Mutating a nanobody against a VRR-NUC domain-containing protein

The target is a VRR-NUC domain-containing protein from metagenomes, or possibly one domain of it: MKRVTEETMLKGQVKDYLNIMGVFNYPVLQGMGAYKGIPDRIMHFKGQVHYLEIKKPKGELSPHQITFQEQCKEDKINYHVIRTIEDLQIIIEEQYNE

The starting binder is a nanobody, numbered sequentially along its chain: QVQLVESGGGLVQAGASLRLSCAASGSVLSSVNPIFGWYRQAPGKQRELVAAIIGRRGDTNYADSVKGRFTISRDRAKNMVYLQMNSLKPEDTAVYYCNFSGREGGRAEISWGQGTQVTVSS

Predicted complex (target, then binder):
């Protein structure tokens, strides 16, 4: 049986949660052609695009991911680091309750 | 603060039904758009959302794996949330958790129950 990392399991949990909650979302495959540091998943929620960077609890952003995050901040683009499903629940709850 | 207590789990044969209950304490339904969910976690897997009841209107959503078999509902007067599980399969075996996500007095609050074991034998 193939070993599954905490990060890989969280990616699946995030996908399933968003699909069940009816939130349009899609993965970004890393590799040739992808912008370095681009987050793992994108969701459309309450009229805005959100980048979701999925990390294990103690995982650090890479230098490329930090640069991408800083560009998002400068451009006022929604960027979230998700380390637990509760992190995602908070984002979804805030948008529902304005 | 919101506290959640699950009950109703047990050992059943495939094809059977169970009804899980989640007793919520505090003014959980005073939140503008409370979200209650039933999650499950099988050994070696991450906790997964299987059913949600959302907001004051009580719209429901389900994982594909349980659609048509599971029904989430609530009794607002008793602060109870239920999961009716019909046509149970061995793959439904897991610890089932009740979850609340909402606001109490303007603060975000997320609460989990202790879990209740459901075991479905072939």

Every structure and every effect on binding described here is a computer prediction, not a measurement.

Round 1 makes two mutations in the binder's CDR1, V32S/N33L. V32 only grazes the target's N97, while N33 hydrogen-bonds to the backbone of the target's Y96. The pair is predicted to diminish binding, so the starting design remains the parent. The variant has no reliable pose. Leucine's side chain cannot form a hydrogen bond, which is a plausible cost, but this round cannot separate the two mutations.

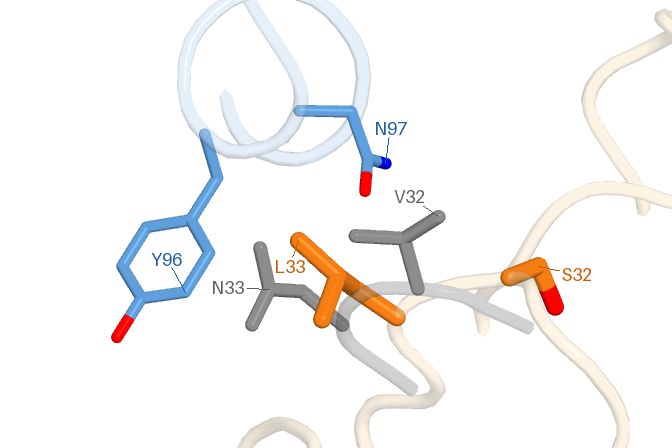
V32S/N33L is shown near Y96 and N97, with old side chains in gray, new ones in orange and target residues in blue. These views use one predicted model apiece and draw its polar contacts as dashes; only those that persist from model to model count as bonds in the text.

Round 2 tests I35E, also in CDR1, where the isoleucine packs against the target's M21 and Y96. The mutation is predicted to destabilize the complex severely and is discarded. No trustworthy pose emerges. Pressing a carboxylate against methionine and an aromatic ring probably strips it of water without offering a compensating charge.

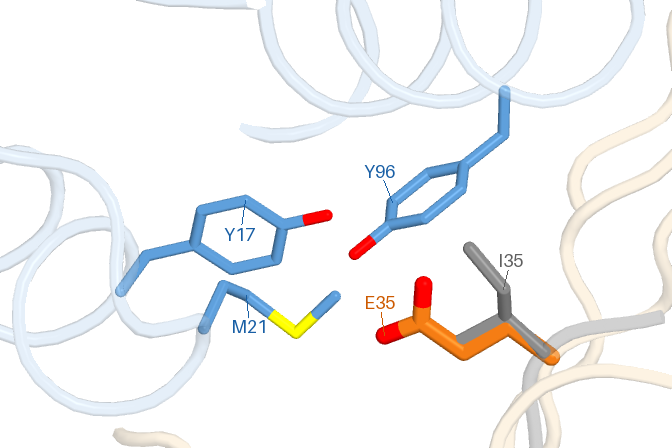
I35E is overlaid on the parent's pose, with the target's Y17, M21 and Y96.

In round 3, R103K replaces a CDR3 arginine that lies against the target's E93 and forms a salt bridge with it. Predicted binding is essentially unchanged, and the parent stays. The lysine makes no salt bridge, but its backbone hydrogen-bonds to E93 and it packs against the target's N97. A close approach between two acids, the binder's E48 and the target's D16, also disappears. The salt bridge seems replaceable.

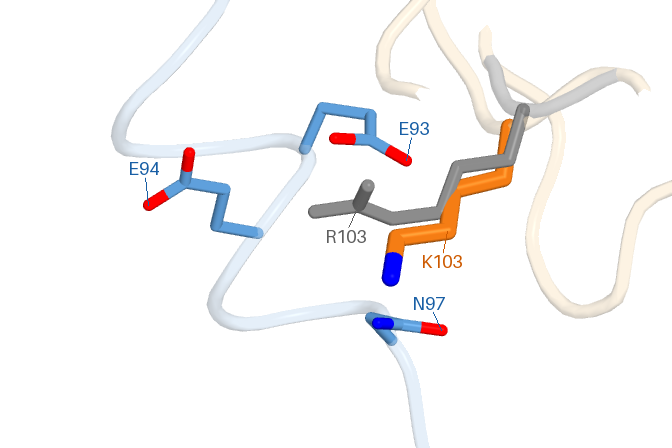
R103K appears with the target's E93, E94 and N97.

Round 4 moves to CDR2 with R57L, at an arginine that has no lasting contact with the target. The modelled complex is about as stable as before, and the mutation is not kept. Leucine finds no partner either, which likely explains why losing the charge matters so little. The binder's E48 again parts from the target's D16, without evident benefit.

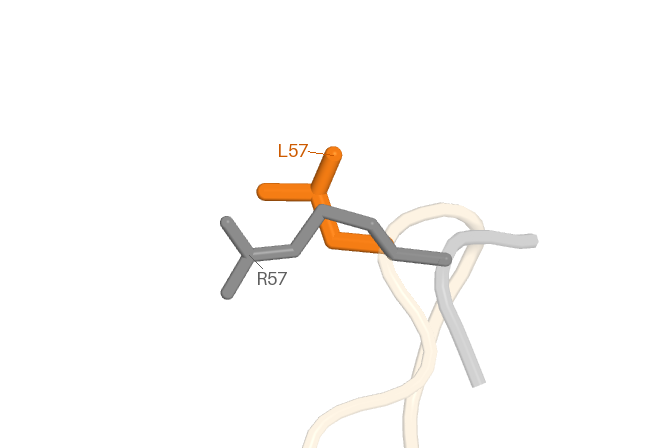
R57L is shown with no target residue near enough to draw.

Round 5 combines N99P/S101K in CDR3. N99 hydrogen-bonds to the target's Q89, and S101 just brushes Q89 and the neighboring E93. Together the mutations are predicted to destabilize the complex, and both are dropped. The pose becomes uncertain. Proline removes the side-chain amide and constrains the backbone, while lysine adds length where a small residue sat, so either could be responsible.

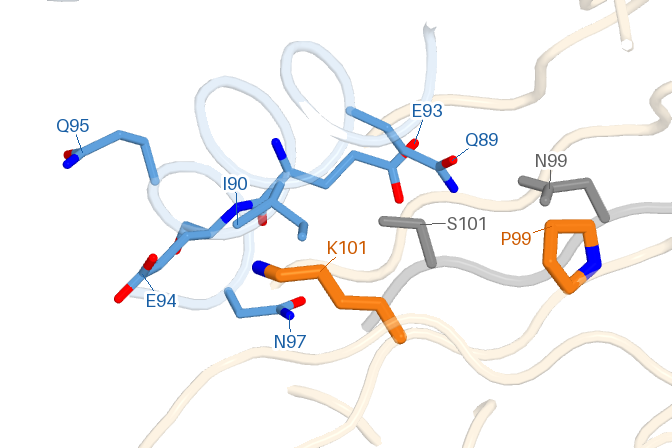
N99P/S101K is drawn with target residues including Q89, I90, E93 and E94.

Round 6 takes V32S alone, replacing the valine that grazes the target's N97. No appreciable change in binding is predicted, so the parent is retained. Serine makes no steady contact, and elsewhere the binder's R103 stops packing on the target's E93. The valine side chain appears to contribute little.

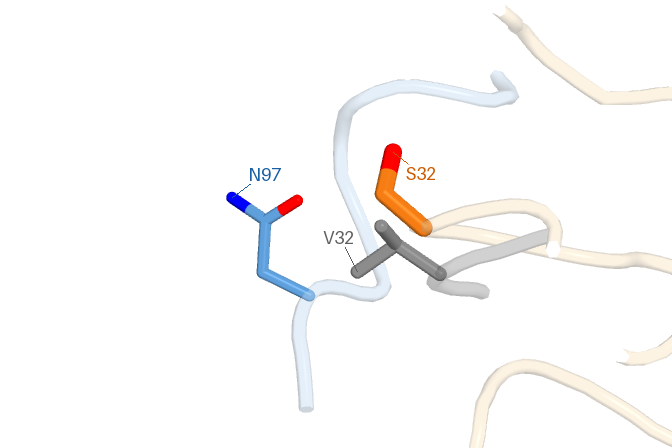
V32S is shown beside the target's N97.

Round 7 takes N33L alone, at the asparagine that hydrogen-bonds to the backbone of the target's Y96. This mutation is predicted to diminish binding and is set aside. As in round 1, the model cannot place the binder with confidence. N33L is therefore enough to account for that earlier result, probably because a nonpolar side chain cannot satisfy the target's backbone.

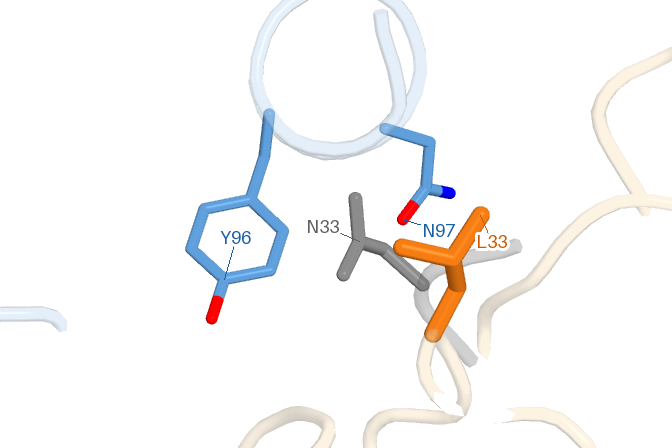
N33L is shown with the target's Y96 and N97.

Round 8 puts S101R at the CDR3 serine that lightly touches the target's Q89 and E93. The prediction is a sharp fall in binding, and the parent stands. There is no dependable pose to inspect. Although arginine might look like a natural partner for E93, the likely problem is space: a residue with few contacts can still sit where a large one will not fit.

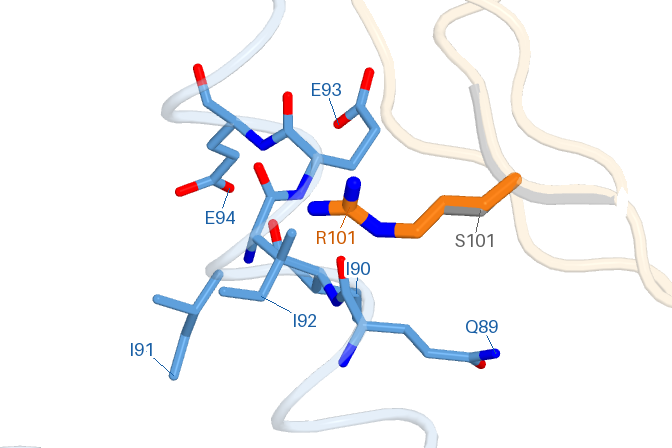
S101R is overlaid on the parent's pose, with the target's residues from Q89 to E94.

Round 9 pairs N61Q/I110M. N61, in CDR2, rests against the target's I20, and I110, in CDR3, packs on the target's E86, Q89 and I90. The combination is predicted to destabilize the complex greatly and is not carried forward. No convincing pose is found. Both replacements are longer and more flexible, which may spoil a close fit, but the blame cannot be assigned to either.

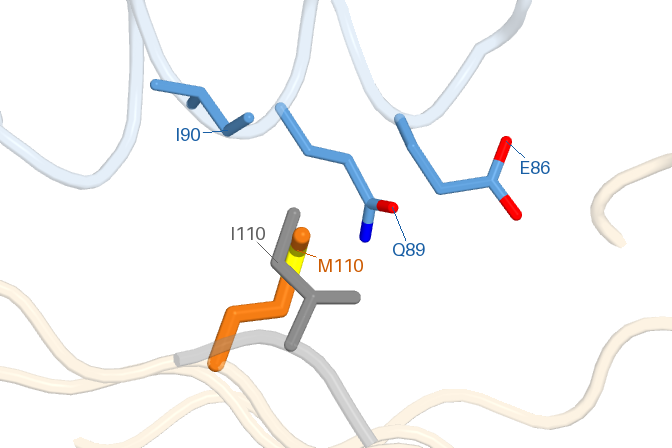
I110M is shown with the target's E86, Q89 and I90.

In round 10, S101G removes the side chain that brushes the target's Q89 and E93. Binding is predicted to stay about level, and the parent is unchanged. Glycine keeps a faint contact with E93, and the binder's N33 now packs on the target's N97. Set beside S101R, this suggests that the position needs to be small and that the serine hydroxyl is dispensable.

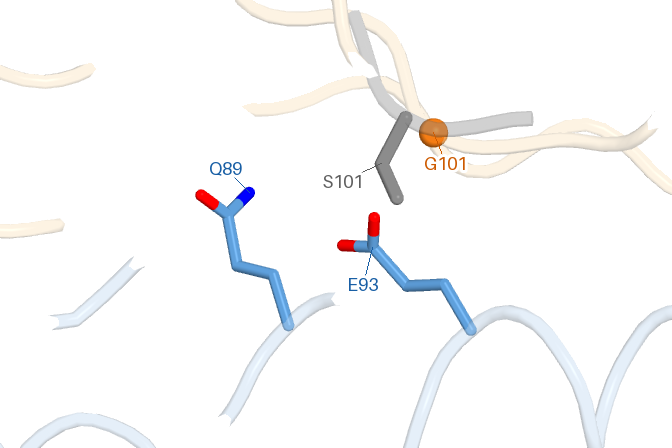
S101G appears with the target's Q89 and E93.

Round 11 tries I35A/N61Y, changing the isoleucine that packs on the target's M21 and Y96 and the asparagine that meets the target's I20. A large loss of binding is predicted, so neither is kept. The binder's placement is again unreliable. Alanine may leave a gap at a hydrophobic contact and tyrosine may crowd I20, though their effects are not separated.

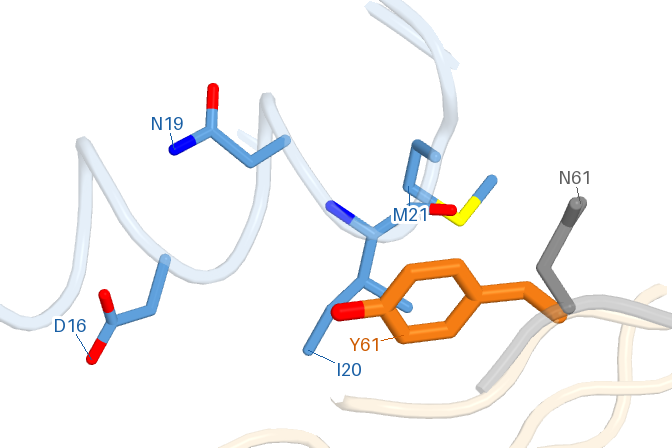
N61Y is overlaid on the parent's pose, with the target's D16, N19, I20 and M21.

Round 12 introduces I54W in CDR2, where the isoleucine packs on the target's M21 and Y96. The mutation is predicted to stabilize the complex, and this variant becomes the parent. Tryptophan keeps the same partners, while the binder's A63 loses contact with the target's I20. The broad indole ring probably covers the hydrophobic patch more fully, and both methionine and tyrosine pack well against aromatic rings.

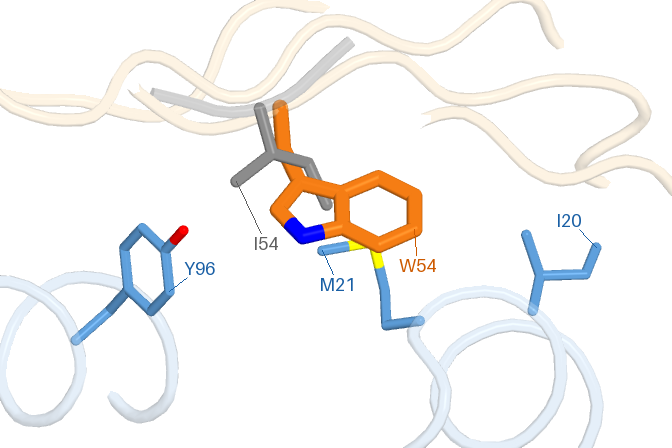
I54W is shown with the target's I20, M21 and Y96.

Round 13 adds R57N/I110V to the new parent. R57 has no steady partner, and I110 lies against the target's E86, Q89 and I90. The pair is predicted to boost binding, and both mutations are carried forward. N57 makes no steady contact either, and V110 keeps the isoleucine's partners. Elsewhere, the binder's L49 and A52 gain packing on the target's M21 as I35 loses it, and the binder's Q46 gains packing on the target's Q13 as R103 loses its packing on E93. A shorter side chain at 110 might let the binder settle differently, but the local contacts do not explain the gain, and neither mutation can be credited alone.

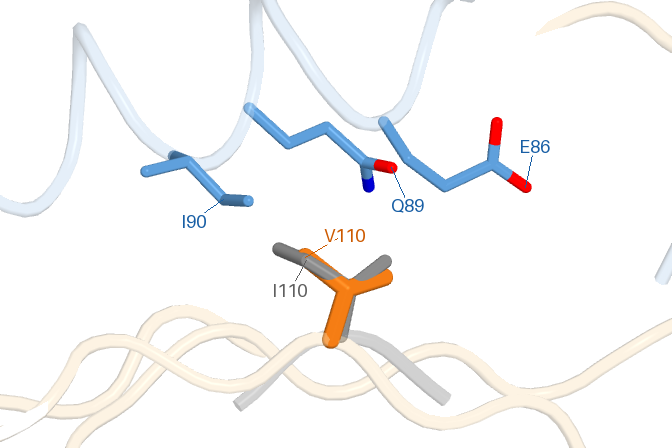
I110V is shown with the target's E86, Q89 and I90.

Round 14 changes CDR3 with G102S/A108I. G102 is in marginal contact with the target's E93, and A108 packs on the target's I90 and E94. The predicted stability of the complex hardly moves, so the parent stays. S102 has no steady contact, while I108 extends its packing to E93. The binder's N57 and S101 gain hydrogen bonds to the target's Y96 and E93, respectively, but R103 loses its salt bridge. These gains and losses may simply cancel.

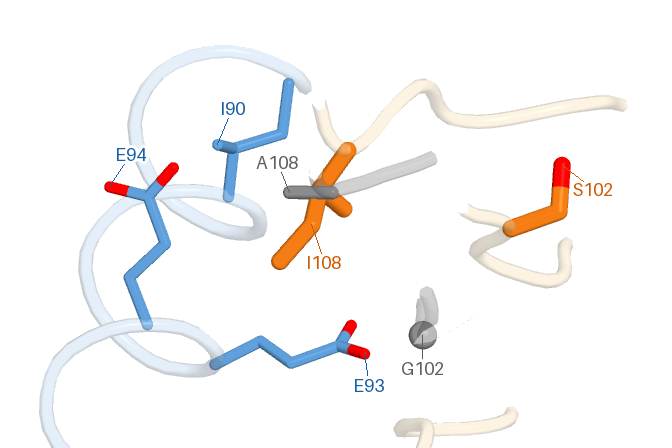
G102S/A108I is drawn with the target's I90, E93 and E94.

Round 15 tests N99K, at the CDR3 asparagine that hydrogen-bonds to the target's Q89. It is predicted to diminish binding drastically and is discarded. The model yields no credible pose. Lysine can donate hydrogen bonds, but it is longer and charged, and probably cannot reproduce the fit of a short, neutral amide. Loss of that amide could also have contributed in round 5.

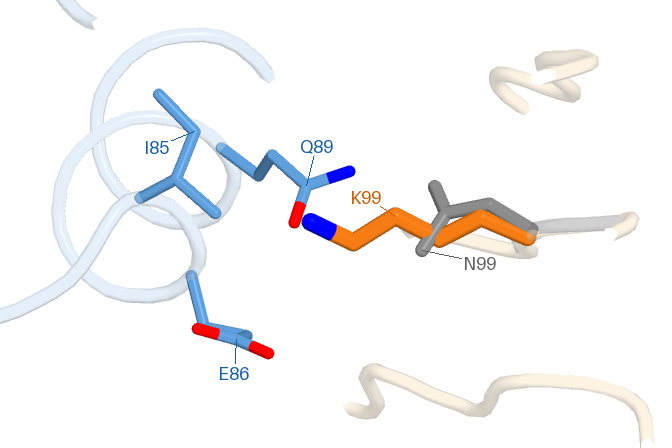
N99K is overlaid on the parent's pose, with the target's I85, E86 and Q89.

Round 16 makes A52V in CDR2, at an alanine that has packed on the target's M21 since round 13. A more stable complex is predicted, and the variant takes over as the parent. Valine keeps the M21 contact, and the backbone of the binder's G55 gains a hydrogen bond to the target's Y96. The binder's N61 gives up its packing and hydrogen bond with the target's I20, and R103 loses its salt bridge. Valine's added methyl groups likely fill space beside the methionine, outweighing those losses.

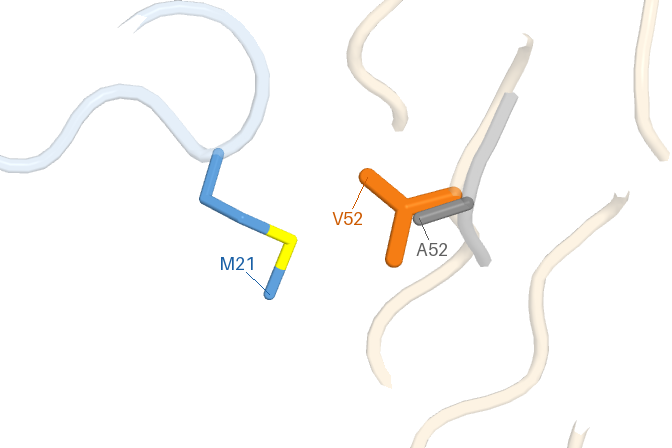
A52V is shown beside the target's M21.

Round 17 combines R56F/N61Q in CDR2. R56 packs on the target's Y96 and hydrogen-bonds with it through both its own backbone and the tyrosine's, despite lying near the positively charged target residue K46. N61 now only skims the target's I20, M21 and G22. The pair is predicted to destabilize the complex heavily, and the parent is kept. F56 scarcely reaches Y96, while Q61 packs on I20. The binder's I35, L49 and W54 lose packing on the target's Y96, M21 and I92, respectively, although R103 regains its salt bridge and V110 its contact with the target's I90. Losing the network around Y96 is a likely cause, but N61Q also featured in round 9 and may share the responsibility.

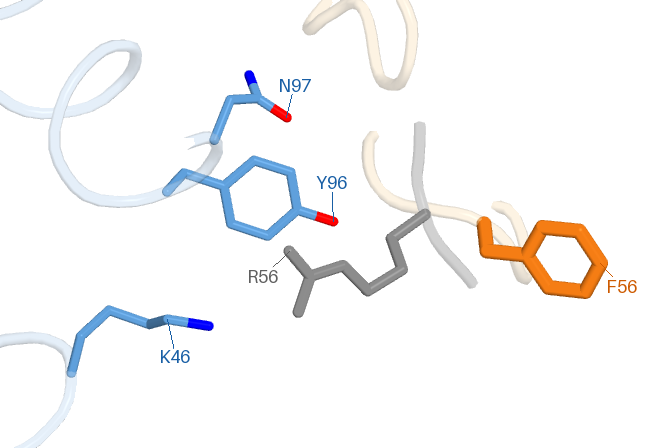
R56F is shown with the target's K46, Y96 and N97.

The best design overall is the parent from round 16, carrying A52V/I54W/R57N/I110V. It is predicted to bind far better than the starting nanobody, and its interface is modelled with confidence.

Its sequence is: QVQLVESGGGLVQAGASLRLSCAASGSVLSSVNPIFGWYRQAPGKQRELVAVIWGRNGDTNYADSVKGRFTISRDRAKNMVYLQMNSLKPEDTAVYYCNFSGREGGRAEVSWGQGTQVTVSS

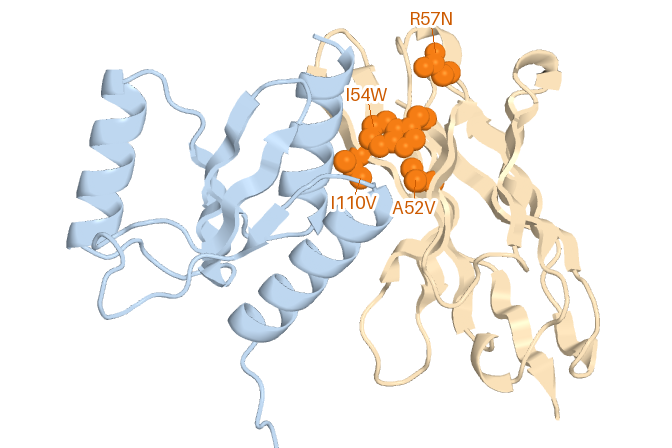
The whole final complex is shown with the target in pale blue, the binder in pale orange and the side chains that differ from the start as orange spheres.

The predictions favor a binder that covers the target's hydrophobic surface around I20, M21 and Y96. That means a large aromatic at binder position 54, where the final tryptophan meets the target's M21, F45, I92 and Y96, and a compact branched side chain at 52 against M21. Isoleucine at 35 packs on Y96, and the framework's L49 covers the target's Y17, I20 and M21. Around this patch, the favored design keeps asparagine at 33 and arginine at 56, both against Y96, with the binder's G55 and R56 supplying hydrogen bonds.

Along the target's E86 and Q89, the predictions favor a close fit with neutral partners. The binder's N99 and Y39 hydrogen-bond to Q89, W112 hydrogen-bonds to E86, and the small hydrophobic V110 packs on both. On another helix, the binder's Q46 and R47 hold the target's Q13. These framework residues were never varied, so their roles rest on the modelled structure alone.

The predictions disfavor a negative charge at binder position 35, leucine at 33, and long basic side chains at 99 or 101, even with the target's acids nearby. Position 101 is best kept small. Enlarging 61 or replacing R56 calls for caution, although these were only tried in pairs. Positions 32, 57 and 103 appear more tolerant, and the predictions reward well-fitted hydrophobic packing more than a salt bridge to the target's E93.